Edits at a nanobody interface with a carboxypeptidase regulatory-like domain

The target is a carboxypeptidase regulatory-like domain-containing protein, and the sequence shown may be one domain of it: MTWITLFGVAIVVPALYHYPKAYATPVHAHDRACSVASLKGTYAFRRTGVNNVAGGPIAQIGIAVFNGDGTRGPIRTSRSTNGEIRDWTDVPPSGSYTVDPDCTGSFFDADGTKSNNVVVLDGGKRFFLLSVAPDTITVEEGHRFEGAD
The binder is a nanobody, a single antibody domain, and its starting sequence is: QVQLVETGGGLVQTGGSLRLSCKASGRYFSSLALGWFRQAPGKERDFVAKIYRNGKFATYADSVKGRFTISRDNASNMVYLLMNNLKPEDTAVYYCAAGARGGYGILIEGEVDYWGQGTQVTVSS

The predicted pose of the binder on its target:
């Protein structure tokens, strides 16, 4: 279907970019408040983007633990920064997080500085992060391990 | 993108003091966690001290706690290590280190993004 303006008839041809309402359904947002407890367990994550402070393009994967009480657990991660590989590294627990009833929240470093904004999805089974660090354009996605908590 | 240059190393007698300095080049200093590591002859590089980007939170290795003080000056892009009551076992090459994990990173050896070239500290008995 194509958007066309015709003589005497304004035909609104739905764009090829139709977005079903089911993607935006408020049922889960209405019915279930989030909290710090929504992020509890062990998650696989991936992060991509550009971190100019660290030297440029970055790709990263790992496993992160959240304690469900606003504290973060350990991380095991591997990354590439502009093609320089850091093999698997264990990172001790550090920092904290918040999650508001609307399922948005923030991550903080150990010194209290905000490092990311988070959106919690599917009752806590998934999350998206956006870095709020200066000169950093990265996003991260996390998925909780089924039965591995 | 960030370069770190250490100065202030040298020879000092047991019980003496030194202050190491590290100048960071580049525009990202205030976004870095900064720290010091050291490598004694024949040994692996060990953590000494780190200071987070806000300058108010610092941690130390047990072997230097109470004797060493890390500080940073964001206006001059400097990080310092004041070393008091030096002992022969403090003899090492000292490295300035910087981390930018998420822009506000945790400074551990596996997550250091930038290393200086090192400065020798020798403590004579």
């Amino acid at each position: 279907m194509t958007w066309i303006t015709l003589f005497g008839v304004a035909i609104v041809v739905p764009a090829l970019y139709h977005y079903p309402k089911a993607y935006a359904t408020p049922v889960h947002a209405h019915d279930r408040a989030c909290s710090v407890a929504s992020l509890k367990g062990t998650y696989a994550f991936r992060r991509t983007g550009v971190n100019n402070v660290a030297g440029g393009p970055i790709a990263q994967i790992g496993i992160a633990v959240f304690n469900g009480d606003g504290t973060r657990g350990p991380i095991r991660t591997s990354r590439s920064t502009n093609g320089e590989i850091r093999d698997w590294t264990d990172v001790p627990p550090s920092g904290s997080y918040t999650v508001d009833p609307d399922c948005t929240g923030s991550f903080f470093d150990a010194d209290g500085t905000k490092s990311n904004n988070v959106v919690v999805l599917d009752g806590g089974k998934r999350f998206f992060l956006l870095s709020v660090a200066p000169d950093t354009i990265t996003v991260e996605e996390g998925h909780r391990f089924e039965g591995a908590d | 993108q960030v370069q770190l240059v250490e100065t202030g190393g040298g020879l000092v007698q047991t019980g003496g003091s030194l202050r190491l300095s590290c100048k960071a080049s580049g525009r990202y200093f205030s976004s870095l966690a900064l720290g010091w590591f050291r490598q004694a002859p024949g040994k692996e590089r060990d953590f000494v001290a780190k200071i987070y980007r806000n300058g108010k939170f610092a941690t130390y290795a047990d072997s230097v706690k109470g004797r060493f003080t890390i500080s940073r000056d964001n206006a001059s892009n400097m990080v310092y290590l004041l070393m008091n009551n030096l002992k022969p076992e403090d003899t090492a090459v000292y490295y300035c280190a910087a981390g930018a994990r998420g822009g506000y990173g945790i400074l551990i050896e596996g997550e250091v993004d930038y290393w200086g070239q090192g400065t020798q500290v020798t403590v004579s008995s």

Residues are numbered sequentially along each chain as shown, not by an antibody numbering scheme. The structures and the binding effects described here are all computed estimates, and only experiments could confirm them.

The site on the target combines strands and loops. One part is lined with arginines: R47, R79 and R86. Another is acidic, with D109 and D111 in one loop and D135 in another. Between them lie small or apolar residues such as V53, A54, V91 and P92. In the starting design, CDR1 of the binder rests on V53 through Y28, S31 and L32. CDR2 meets the D111 loop through Y52, R53, N54 and F57. CDR3 does the most: I106 and I108 cover V91 and its neighbors, E111 and D113 form salt bridges with R79, and Y114 sits over V53 and A54.

The first variant was R27F + N54H, with one edit in CDR1 and one in CDR2. It was disfavored by the calculation, and the working design stayed as it was. R27 had no lasting contact with the target, while the side chain of N54 hydrogen-bonded to the backbone of the target's D111 and lay against that residue. The variant's modelled pose was too uncertain to show what F27 or H54 did instead. The cause therefore stays open, and neither edit can be blamed alone.

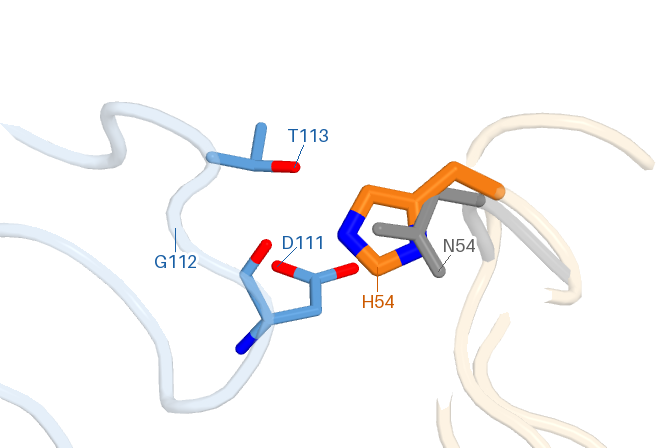
N54H in CDR2, with the old side chain in gray, the new one in orange and the target's D111, G112 and T113 in blue. In every panel, a dashed line is a polar contact in that particular model; only those that persist from model to model count as bonds in the text.

Next came G110N, in CDR3. Predicted affinity increased, and N110 was carried forward. G110 had made only glancing contact with the target's R86 and T89. In the new model N110 hydrogen-bonded to R86 through its backbone, and its side chain both hydrogen-bonded to T89 and lay against it. Glycine has no side chain to offer, so the likely gain is a polar group placed beside the polar T89.

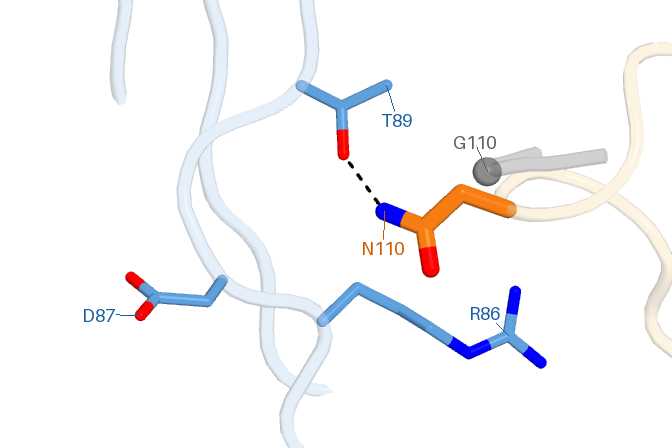
G110N in CDR3, shown with the target's R86, D87 and T89.

Y114H changed a tyrosine near the end of CDR3. The variant underperformed in silico, and Y114 was kept. Tyrosine had hydrogen-bonded to the backbone of V53 and rested on A54. Histidine kept the hydrogen bond but lost the contact with A54. Elsewhere the binder's R27 gained a salt bridge with D135, and D113 moved onto A54, yet the prediction still fell. A plausible reason is that histidine's smaller, more polar ring covers this apolar patch less well.

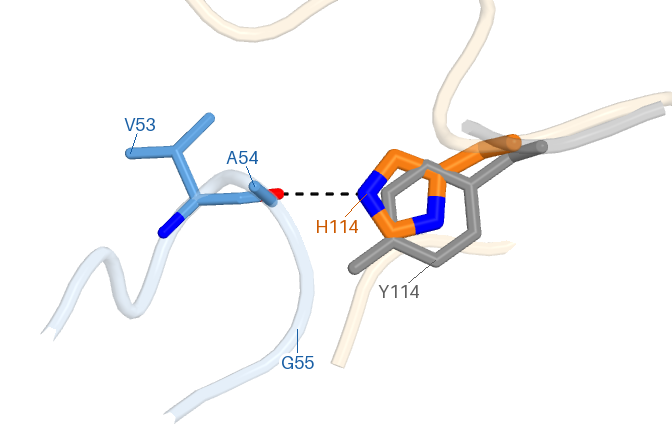
Y114H in CDR3, shown with the target's V53, A54 and G55.

R53G, in CDR2, removed a long, positively charged side chain. It was predicted to weaken binding, so R53 remained. The arginine had only light contacts, spread over D111, T113, K114, A133 and P134 of the target, and glycine had none that lasted. The binder's R101 partly filled in, with a salt bridge to D111 and contact with T113, but this did not make up the difference. Losing a positive charge close to an acidic residue may be part of the cost.

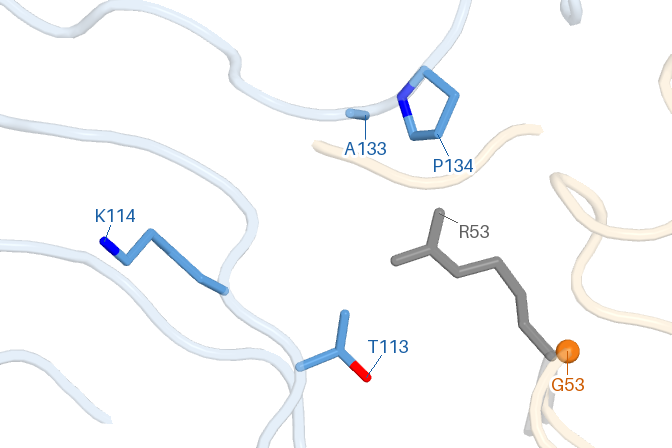
R53G in CDR2, shown with the target's T113, K114, A133 and P134.

V112G, in CDR3, trimmed a valine to glycine. Predicted binding was far weaker, a large drop, and V112 stayed. The valine's one listed contact was a backbone hydrogen bond to R86, which glycine also has the backbone to make. The variant's pose could not be modelled with confidence, so the contacts do not explain the size of the loss. They show only that this position was sensitive to losing its side chain.

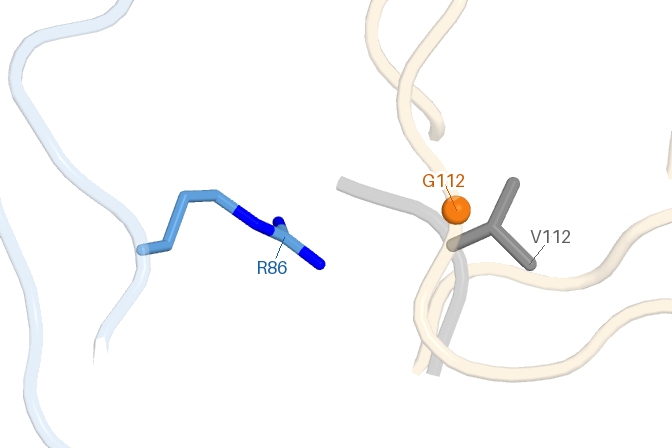
V112G in CDR3, shown with the target's R86.

G105N placed a polar side chain elsewhere in CDR3. The calculation saw essentially no change, and G105 was retained. The glycine had only brushed against D109, whereas N105 formed a hydrogen bond with it. A new hydrogen bond in a model is thus no guarantee of a better prediction, and the contacts do not say what offset this one.

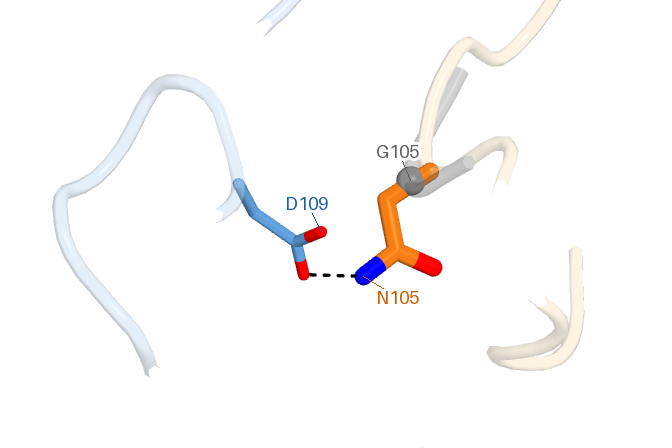
G105N in CDR3, shown with the target's D109.

E111D, also in CDR3, kept the negative charge but shortened the side chain. Predicted affinity decreased, and E111 stayed in the working design. Glutamate had formed a salt bridge with the target's R79. The binder's new aspartate lost it and made only slight contact with R86. The shorter side chain probably reached too little of this surface.

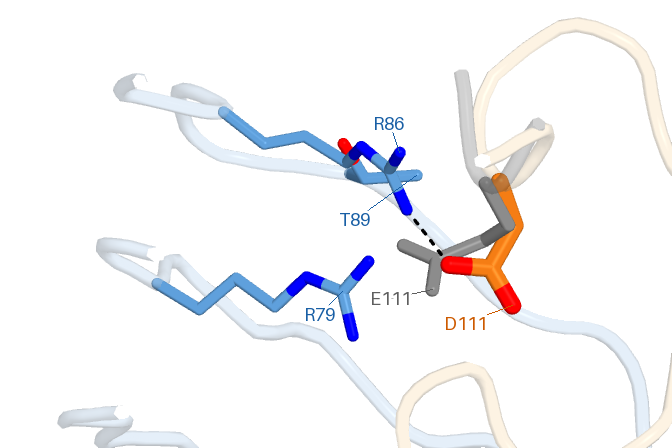
E111D in CDR3, shown with the target's R79, R86 and T89.

Y52H + I106E paired an edit in CDR2 with one in CDR3. The pair was disfavored by the calculation, and neither edit was kept. Y52 had lain against the target's D111; H52 still did, and added a hydrogen bond to it. I106 had covered P92 and S94; E106 hydrogen-bonded to S94 but no longer touched P92. Y104 also gained contact and a hydrogen bond with E140, and E111 now touched V91. On contacts alone the result is surprising. Both edits replaced a larger or greasier side chain with a more polar one, which may have cost more than the new hydrogen bonds returned, but the pair cannot show which edit mattered.

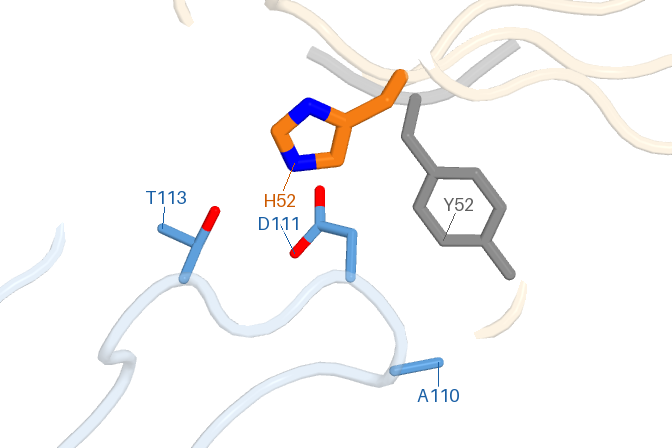
Y52H in CDR2, shown with the target's A110, D111 and T113.

N54D returned to CDR2 with a change of nearly the same size that adds a negative charge. It was predicted to weaken binding, and N54 stayed. In the working design at this stage, asparagine touched the target's D111 only lightly. Aspartate put a second negative charge close to that residue. Repulsion between like charges is the likely explanation.

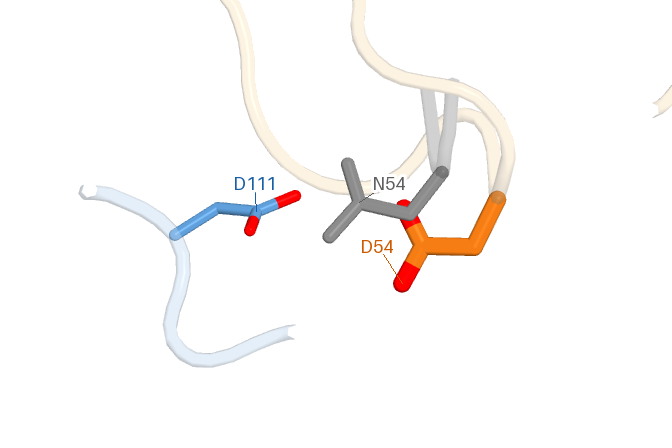
N54D in CDR2, shown with the target's D111.

N110L tested an apolar side chain at a position already edited. The variant underperformed in silico, so N110 was kept. Leucine preserved the backbone hydrogen bond to R86 and the contact with T89, but it could not keep the side-chain hydrogen bond to T89. Y114 gained a hydrogen bond to the backbone of A54, without rescuing the prediction. With glycine and leucine both ranked below asparagine here, the polar side chain appears to be what suits T89.

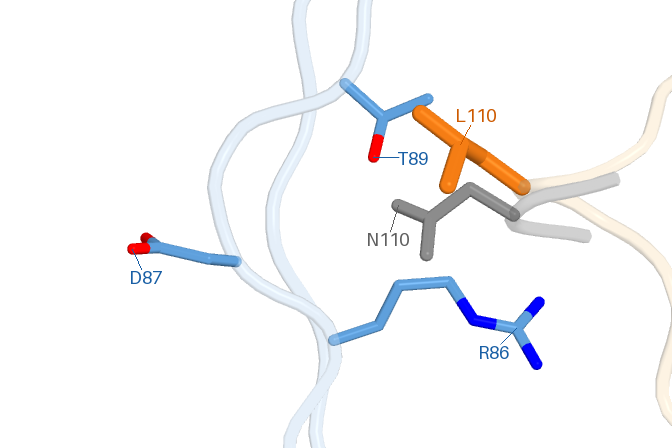
N110L in CDR3, shown with the target's R86, D87 and T89.

R53L gave CDR2 a sizable side chain without a charge. Predicted binding was weaker, and R53 stayed. Of the arginine's scattered light contacts, leucine kept only a slight one with D111, while the binder's D113 settled against A54. Like glycine before it, leucine lacks the positive charge that could favor an acidic neighbor, which may be why it fell short.

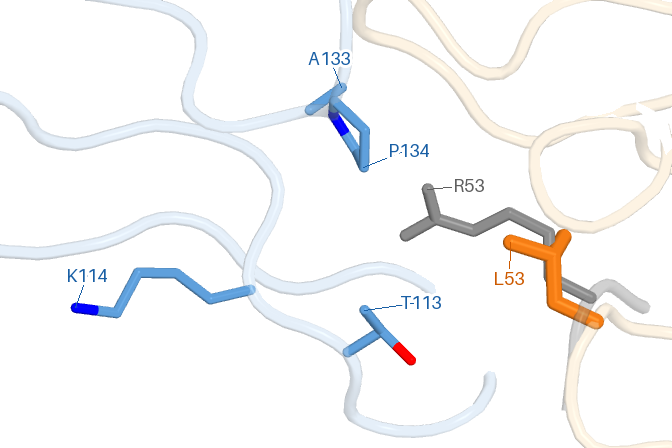
R53L in CDR2, shown with the target's T113, K114, A133 and P134.

S31R, in CDR1, exchanged a small polar residue for a long, positively charged one. It outperformed the working design in silico and replaced it. S31 had touched only V53. R31 kept that contact, reached P134 as well, and formed a salt bridge with D135. Elsewhere A100 gained a backbone hydrogen bond to N51, while D113 lost a salt bridge with R86. The simplest reading is that opposite charges now meet at D135.

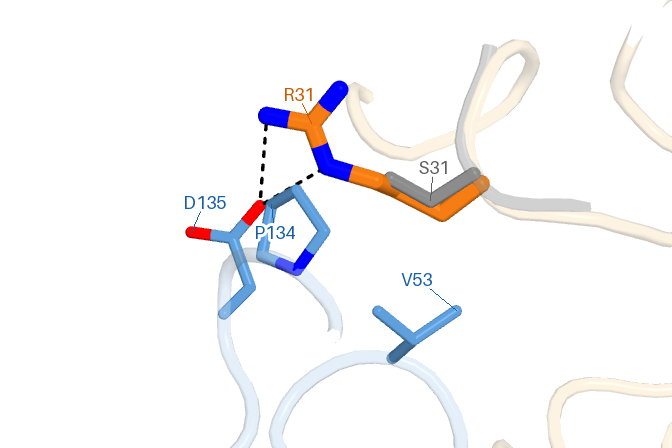
S31R in CDR1, shown with the target's V53, P134 and D135.

F57T, in CDR2, replaced a large aromatic residue with a small polar one. It was favored by the calculation, and T57 joined the working design. F57 had lain against A110 and D111, while T57 touched only D111. Contact was lost, so the contacts themselves do not explain the gain. One possibility is that a smaller, more polar side chain is better suited to lying beside a charged aspartate.

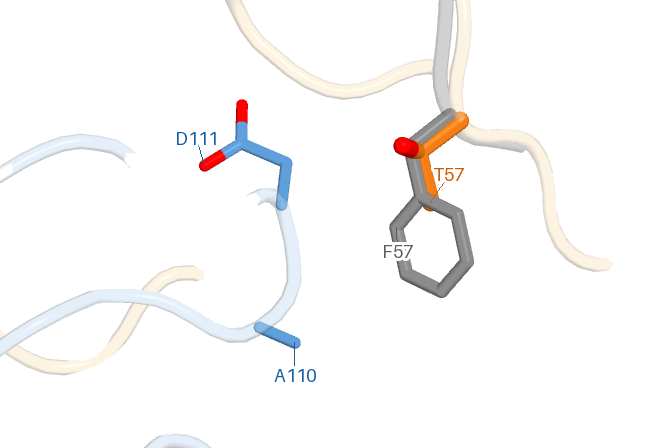
F57T in CDR2, shown with the target's A110 and D111.

R53S + E111L combined an edit in CDR2 with one in CDR3. Predicted affinity increased, and both edits were carried forward. By this stage R53 had a salt bridge with the target's D109, and S53 made no lasting contact. E111 gave up its salt bridge with R79; L111 instead hydrogen-bonded to R79 through its backbone and lay against R86 and T89. R101 gained a backbone hydrogen bond to N51 and salt bridges with D109 and D111. On the other side of the ledger, Y52 lost its contact with A110, and N54 lost its hydrogen bonds with D111. R101 may have taken over the charge pairing that R53 gave up, but the variant does not divide the credit between its edits.

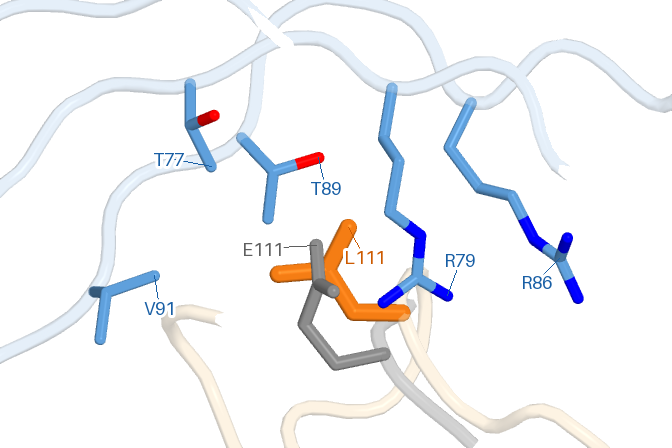
E111L in CDR3, shown with the target's T77, R79, R86, T89 and V91.

G102D + G103Y filled two neighboring glycines in CDR3. The pair was predicted to weaken binding, and both glycines stayed. G102 had made a backbone hydrogen bond to R47, which D102 replaced with a salt bridge. G103 had barely reached Q60, and Y103 found no stable partner at all. N54 gained contact with D111, and R101 with D109. Y103 added bulk without a matching contact, which may have hurt, but the edits were not tested separately.

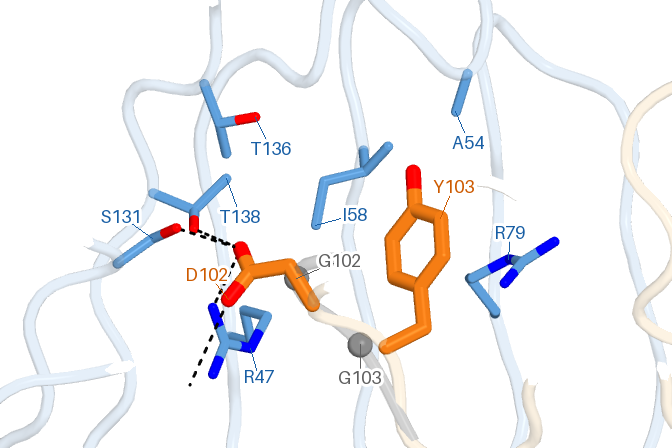
G102D and G103Y in CDR3, shown with the target's R47, A54, I58, R79, S115, S131, T136 and T138.

R101D reversed a charge in CDR3. Predicted affinity decreased, and R101 was retained. The arginine had formed salt bridges with D109 and D111, a backbone hydrogen bond to N51 and contact with T113. D101 kept none of these. N54 gained contact with D111 and Y104 with R47, while I108 lost its contact with P92. A negative charge facing an acidic loop is the probable problem.

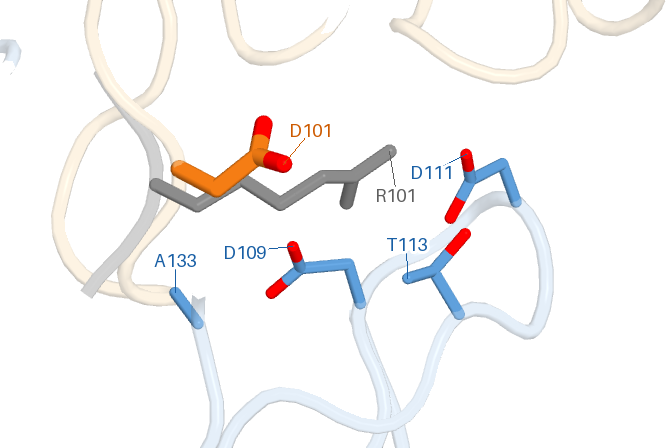
R101D in CDR3, shown with the target's D109, D111, T113 and A133.

I108V made a slight trim to an apolar side chain in CDR3. The prediction was practically unchanged, and I108 remained in place. Isoleucine had covered V91 and P92, while valine covered only V91. The two are similar in size and equally apolar, which probably explains why the exchange mattered so little.

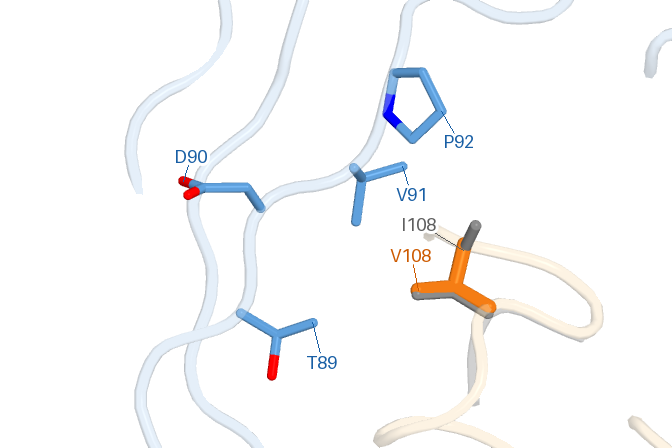
I108V in CDR3, shown with the target's T89, D90, V91 and P92.

The best design overall is therefore the one that arose from R53S + E111L. It carries S31R, R53S, F57T, G110N and E111L, and its predicted binding is far stronger than that of the starting design. Its interface is modelled with confidence, though that is not evidence of real binding. Its sequence is: QVQLVETGGGLVQTGGSLRLSCKASGRYFSRLALGWFRQAPGKERDFVAKIYSNGKTATYADSVKGRFTISRDNASNMVYLLMNNLKPEDTAVYYCAAGARGGYGILIENLVDYWGQGTQVTVSS

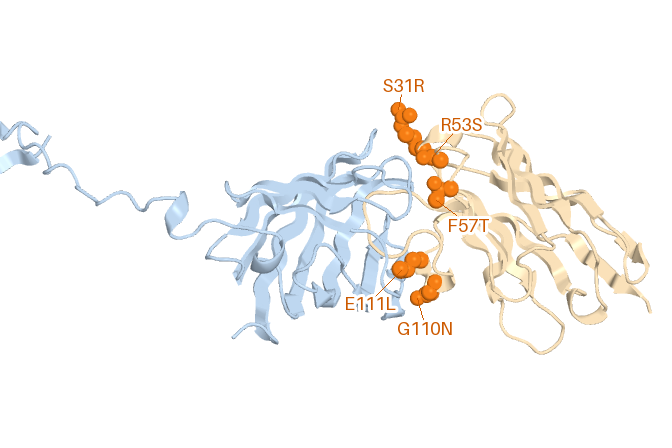
The whole final complex, with the target in pale blue, the binder in pale orange and the side chains that differ from the start as orange spheres.

What this target wants, as far as the predictions go, is a binder that matches its charges region by region. Around D109, D111 and D135 they favor positive side chains on the binder. Arginine at 31 was preferred to serine, and arginine at 101 to aspartate. Acidic residues are best avoided here, since N54D was disfavored as well. Position 53 is less settled: arginine was preferred to glycine and to leucine, yet serine entered the best design, though only alongside E111L. At 57, a small threonine was favored over phenylalanine, for reasons the contacts leave unclear.

Beside R86 and T89, the predictions favor a polar side chain at 110, where asparagine ranked above both glycine and leucine. At 111, shortening glutamate to aspartate was unfavorable. Leucine there belongs to the best design, but its own contribution was never isolated from that of R53S. V112 should keep its side chain, since cutting it back to glycine brought a large predicted loss.

Over V53 and A54, the predictions favor tyrosine at 114 rather than histidine. Over V91, an apolar residue at 108 seems sufficient, with isoleucine and valine about equal. Position 105 gained nothing from asparagine. The paired edits at 52 and 106, and at 102 and 103, were unfavorable as pairs, so they advise caution without identifying a culprit. Y104, which meets F45, I75 and E140 in the final model, was never varied, so its importance remains untested.